User: A tyrosine on one strand of the bacterial molybdopterin synthase catalytic subunit touches both a strand and a helix of this minibinder.

The target is: MVIVSKDPIDPATMFEKIEKSRGGSVLLHYAVVKQKVGSSVSEGIHFERVGDMEGELSAISSDMKRQWDIEDVLLVRRTGTLELGDIISLVAVSSPSSKDAFEACRHGLERLKGMKTITKAERFL

The starting binder is: DDDDDDDDYRNILLVVDVGAAPPRVRAFVSDEDGLGLNATEEEARAWAAAFADRAGLDYEVVQ

This is the structural model for those sequences.
Amino acid sequence: MVIVSKDPIDPATMFEKIEKSRGGSVLLHYAVVKQKVGSSVSEGIHFERVGDMEGELSAISSDMKRQWDIEDVLLVRRTGTLELGDIISLVAVSSPSSKDAFEACRHGLERLKGMKTITKAERFL
Amino acid sequence: DDDDDDDDYRNILLVVDVGAAPPRVRAFVSDEDGLGLNATEEEARAWAAAFADRAGLDYEVVQ
């Protein structure tokens, strides 16, 4: 399942949603907005959709499920204006094999960092 | 060029062993698996605790 969300991401909700009936491991990787070191002004980040994000995320999810022994994958990408402490992206993977889960998660993260259908614009005061 | 995404973000990994009884969430701080982990131990504990509380699980931080 892939989600493009204008609302805050909740990892506990994603853990509840992911299929995990085969046992093993559930991995949740996410990136959180932080204040830049040395900044004297609190700043947010803006992410703008510039294409078919759902299609790009679905291709990533399908590749992850094809290449490893994965029970389920959830990919979530936040759009809009984010504040300090907001989650930008979440990769969740369930697998009976923790090795496959880690490898698939690394692949998904690399693909999310390279997404072409979303762009970042920093906001300054 | 200072557009490095790692400078703008904390990267956090939580792992839940759902085959264990009871299940427990582990928060990782060491980037030995190539996942870009860069949260401090204090940050990882805070995120693990918040997640575990909402999910009804215990937690630990793994270095």

How do they fit together?

Model: The binder's first strand pairs with the target strand carrying that tyrosine, Tyr30. Its helix covers the target's Ala12 and Phe15, and a loop meets the target's Phe102. All structures and outcomes here are computed, not measured. Each mutant is compared with the baseline, the best binder so far.

User: What does D6N+N11R do?

Model: It ranks better and becomes the baseline. On the binder's strand, Arg11 keeps the contact with target His29 and adds Ala31, despite nearing the like-charged Lys113. In the N-terminal loop, Asn6 gives up a salt bridge to that lysine. Arginine's longer reach may help, but the two effects are not separated.

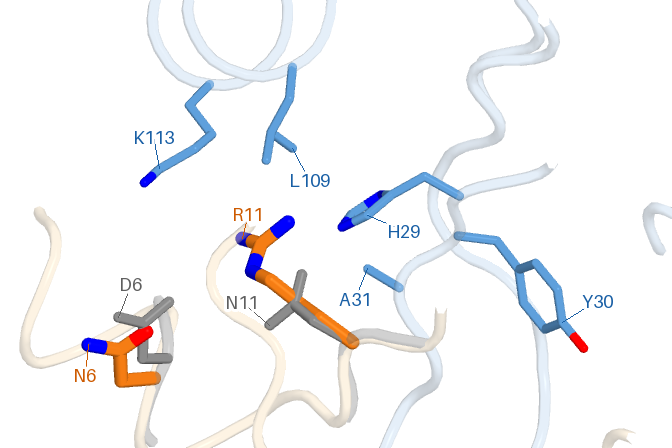
D6N+N11R near target His29, Ala31 and Lys113, with old side chains gray, new ones orange and target residues blue. Throughout, dashed lines are the polar contacts of just the one model drawn; a bond that most other predictions lack is treated as absent in the text.

User: And D4N?

Model: It is predicted to be neutral, so the baseline stays. Neither side chain at this loop position makes lasting contact with the target.

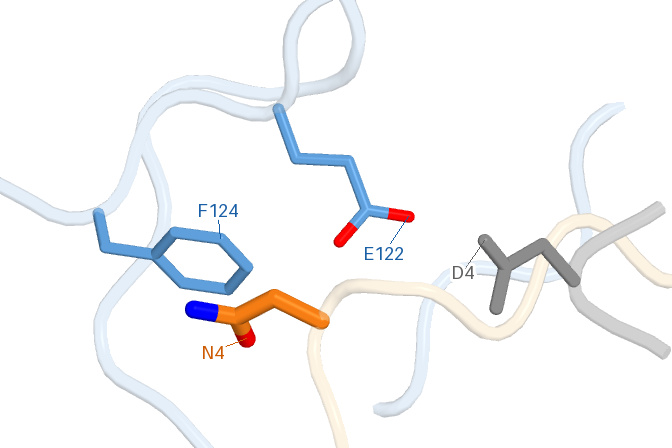
D4N near target Glu122 and Phe124, with the old binder overlaid on the new pose.

User: What about R10D+L14I+Y59F?

Model: The predicted effect is negative. Asp10 removes a like-charge pairing with target Lys34, and Ile14 adds packing on target Leu28, both keeping their strand hydrogen bonds. Position 59, on the third strand, stays off the interface. These contacts do not explain the decline.

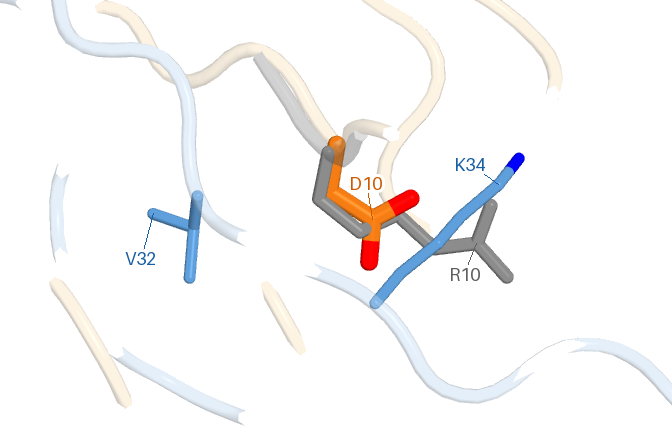
R10D beside target Val32 and Lys34.

User: How does Y9F+R11V fare?

Model: It ranks about the same. On the first strand, Phe9 rests on target Ile45 and Ile88 as tyrosine does, suggesting the hydroxyl is dispensable. Val11 keeps target His29 but loses Ala31.

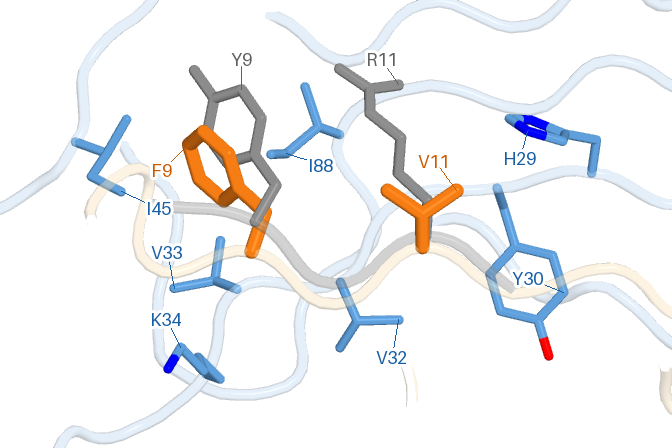
Y9F+R11V with target His29, Ile45 and Ile88.

User: D7S+I12F+L35F?

Model: No change in affinity is expected. Strand residue Phe12 adds target Val32 to its Tyr30 contact, and loop residue Phe35 adds packing on target His29. However, Ser7 loses a hydrogen bond to the backbone of target Lys34, and binder Leu13 leaves target Phe102. Gains and losses may cancel.

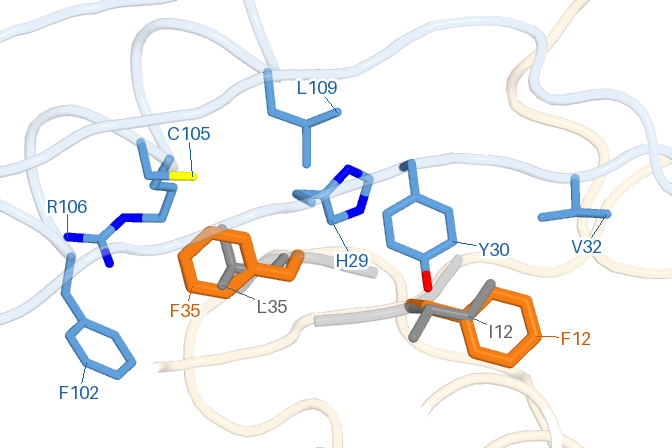
I12F and L35F against target His29, Tyr30, Val32 and Phe102.

User: What happens with A55V?

Model: It is expected to enhance affinity and is carried forward. Alanine on the binder's helix only grazes target Ala12 and Phe15, whereas valine packs against both. Its extra methyl groups probably fill a hydrophobic gap, although binder Leu57 loses touch with Phe15.

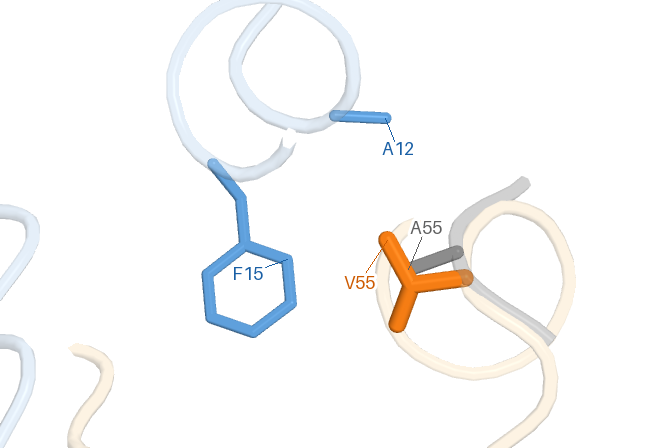
A55V facing target Ala12 and Phe15.

User: And R11L+F51W+R54L?

Model: This mutant ranks far worse. Leu11 preserves the packing on target His29 and Ala31. On the helix, Trp51 gains hydrogen bonds to target Tyr30 and the Pro11 backbone but leaves Ala12, while Leu54 cannot form arginine's salt bridge with target Asp10. Binder Val18 also loses target Phe15. The missing bridge or the bulkier ring could be responsible.

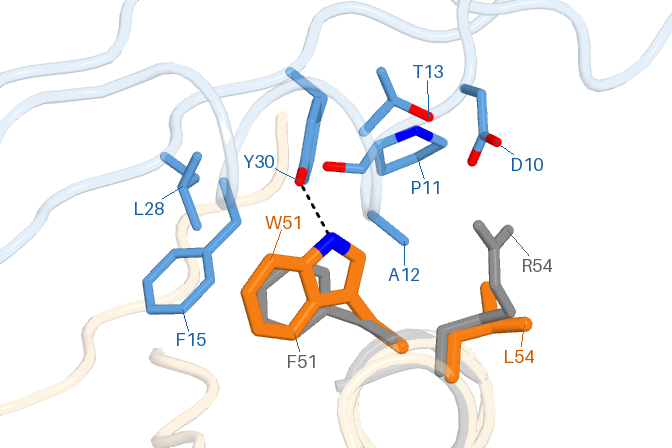
F51W and R54L around target Asp10, Pro11, Ala12, Phe15 and Tyr30.

User: What of L13M+G36S+W47L?

Model: It is a poorer predicted binder. Leu13, on the strand, spans target Leu27, His29 and Phe102, but methionine holds only Leu27. On the helix, Leu47 largely loses tryptophan's contact with target Val32. Loop residue Ser36 gains a hydrogen bond to target Lys113, apparently too little to offset the thinner packing.

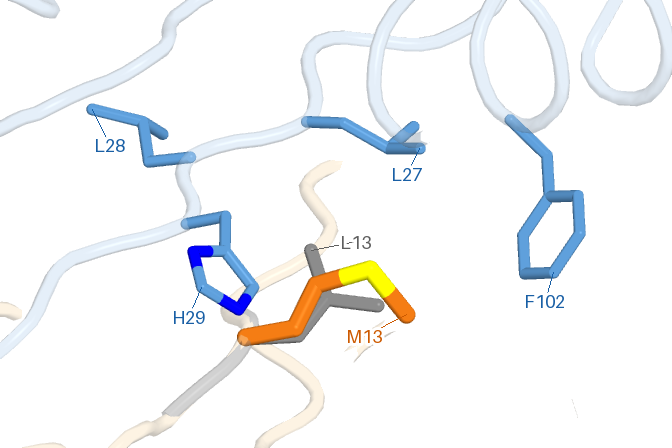
L13M beside target Leu27, His29 and Phe102.

User: What does R11D do alone?

Model: It is predicted to be deleterious. Aspartate keeps target His29 but loses Ala31. Valine loses that contact too, in a neutral mutant, so reach is unlikely to be the whole explanation. A short carboxylate may be costly to bury here, even with target Lys113 in the area.

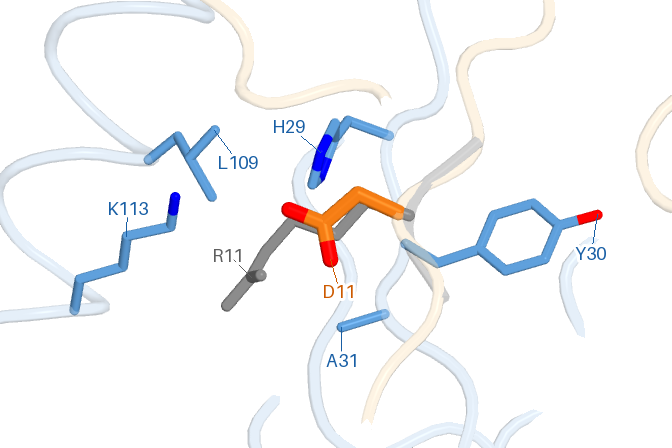
R11D near target His29, Ala31 and Lys113.

User: Y9K+V18I+D33N?

Model: The ranking is essentially unchanged. Lys9 retains target Ile88 but not Ile45. In the loops, Ile18 trades target Lys20 for Val26 while staying on Phe15, and Asn33 keeps aspartate's contacts with target Phe102 and Arg106.

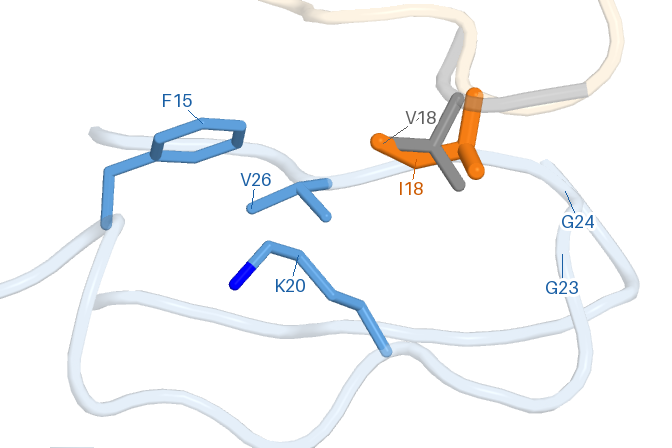
V18I among target Phe15, Lys20, Gly23 and Val26.

User: How about L13P+R54L?

Model: A large reduction in affinity is expected. Pro13 loses target Leu27 and Phe102, and binder residues 11, 12 and 15 shed packing too, suggesting that proline distorts the strand. Leu54 again gives up the salt bridge to target Asp10, so either mutation could contribute.

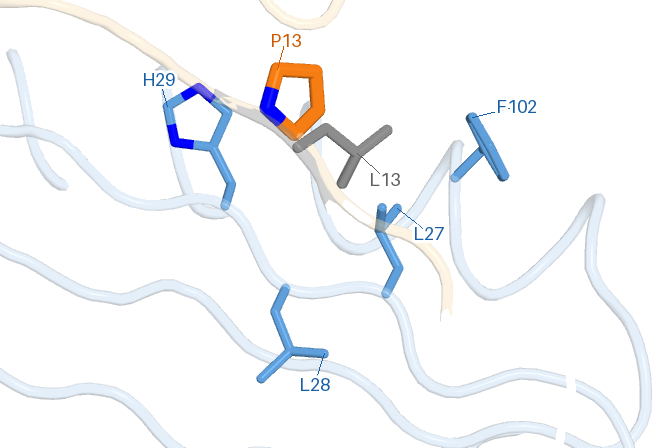
L13P beside target Leu27, His29 and Phe102.

User: And L14V+W47F?

Model: This pair ranks worse. Val14 still pairs with target Leu28 and touches Tyr30, and Phe47 still meets target Val32. Both side chains are smaller and may pack less snugly, but the contacts give no clear cause.

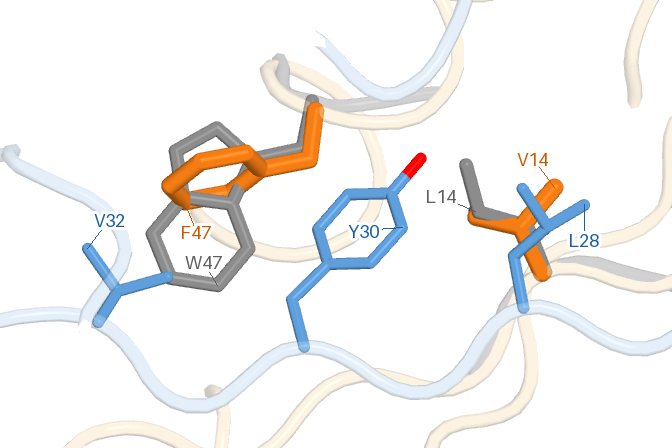
L14V+W47F around target Leu28, Tyr30 and Val32.

User: What does D3P change?

Model: The predicted effect is neutral. Neither aspartate nor proline settles against the target from this part of the N-terminal loop.

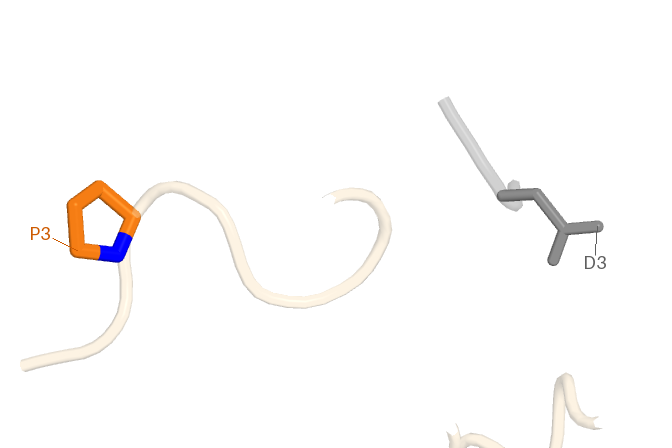
D3P with the old binder overlaid on the new pose and no target residue close enough to draw.

User: N6F+L35A?

Model: It is expected to reduce affinity. Loop residue Leu35 nestles among target Phe102, Cys105, Arg106 and Leu109, and hydrogen-bonds to His29 through the backbone. Alanine loses nearly all of this, and binder Asp33 slips off Phe102. Position 6 has little target contact before or after, so the emptied pocket is the likelier cause.

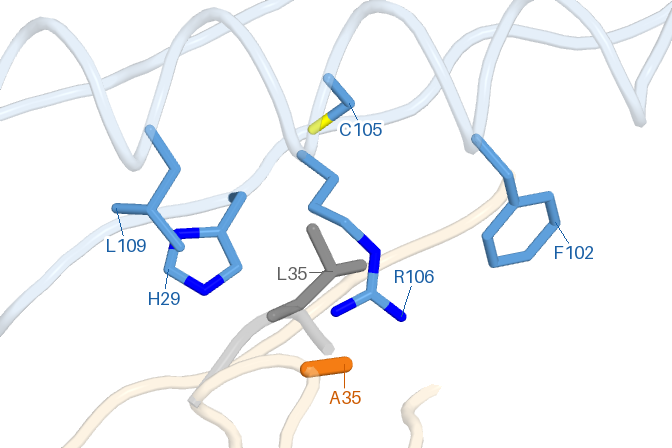
L35A facing target His29, Phe102, Cys105, Arg106 and Leu109.

User: What about D8V+D33W+W47M?

Model: It ranks level with the baseline. Loop residue Val8 keeps the backbone pairing with target Lys34 but loses the Lys120 salt bridge. Trp33 stays on target Phe102 without the Arg106 hydrogen bond, and Met47 only brushes target Tyr30 and Val32. None of the lost contacts appears essential.

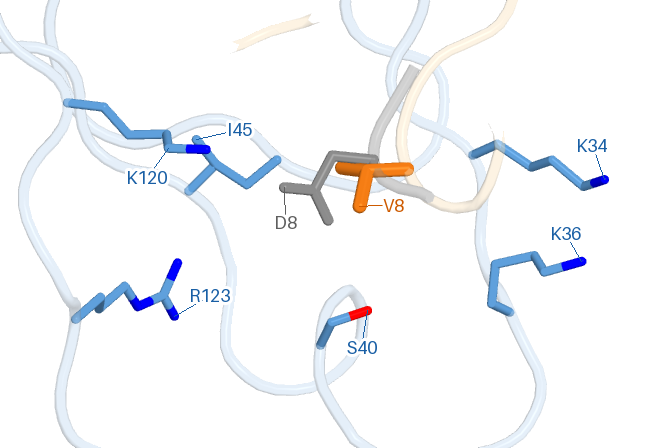
D8V near target Lys34, Ile45 and Lys120.

User: And D8P+I12F+W47Q?

Model: This is a better predicted binder and the new baseline. Pro8 keeps the pairing with target Lys34 while losing Ile45 and Lys120. Phe12 covers target Tyr30 and Val32, and Gln47 swaps tryptophan's Val32 contact for packing and a hydrogen bond with Tyr30. Since I12F also appears in a neutral mutant, it may work best with Gln47, or proline may stiffen the entry to the strand.

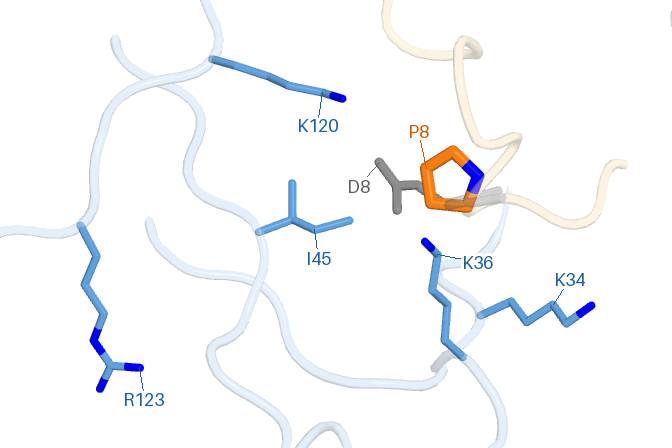
D8P near target Lys34, Ile45 and Lys120.

User: How does F12M+D17P compare?

Model: The predicted effect is negative. Met12 retains the contacts with target Tyr30 and Val32, though without a flat ring. Pro17, at the strand's end, skims target Gly24 and Ser25 as aspartate does, but neighboring Val18 loses target Phe15 and Lys20. Proline may be displacing that loop.

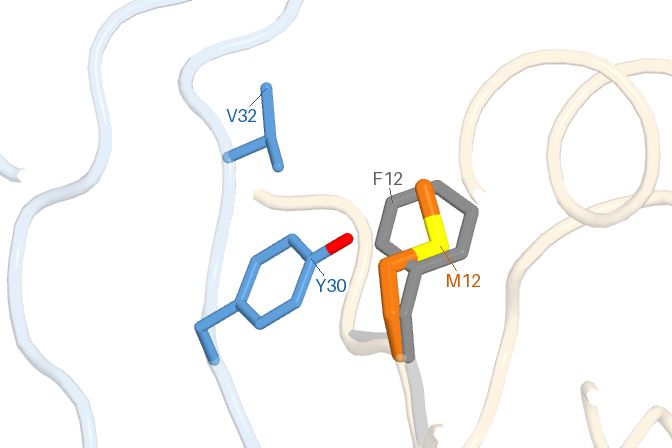
F12M against target Tyr30 and Val32.

User: Which design comes out best, and what does this target want?

Model: The best carries D6N+D8P+N11R+I12F+W47Q+A55V and ranks far better than the start, with a confidently predicted interface.

Its sequence is: DDDDDNDPYRRFLLVVDVGAAPPRVRAFVSDEDGLGLNATEEEARAQAAAFADRVGLDYEVVQ

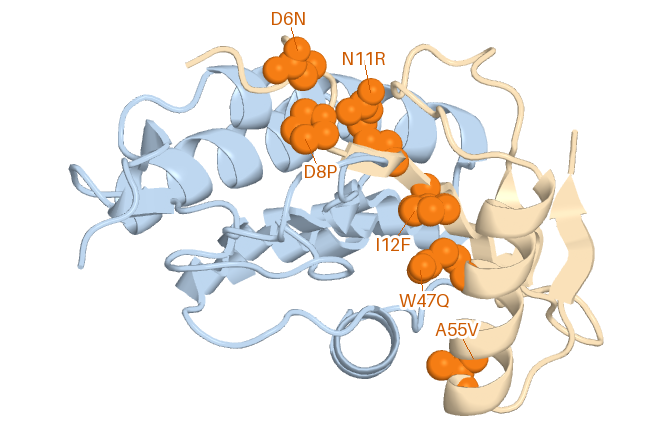
The final complex, with the target pale blue, the binder pale orange and changed side chains as orange spheres.

The predictions favor an unbroken binder strand pairing along the target from Gly24 to Lys34, with Arg11 over His29 and Ala31, an aromatic at 12 over Tyr30 and Val32, and leucines at 13 and 14. They favor a large hydrophobic residue at 35 beside target Phe102. On the helix, they favor Phe51 and Val55 against target Ala12 and Phe15, Arg54 opposite Asp10, and, in the final combination, Gln47 bonding to Tyr30.

Binder positions 3, 4, 9 and 33 appear tolerant. The predictions argue against aspartate at 11 and, less certainly because other mutations accompany them, against proline at 13 or 17, alanine at 35 and losing the salt bridge at 54.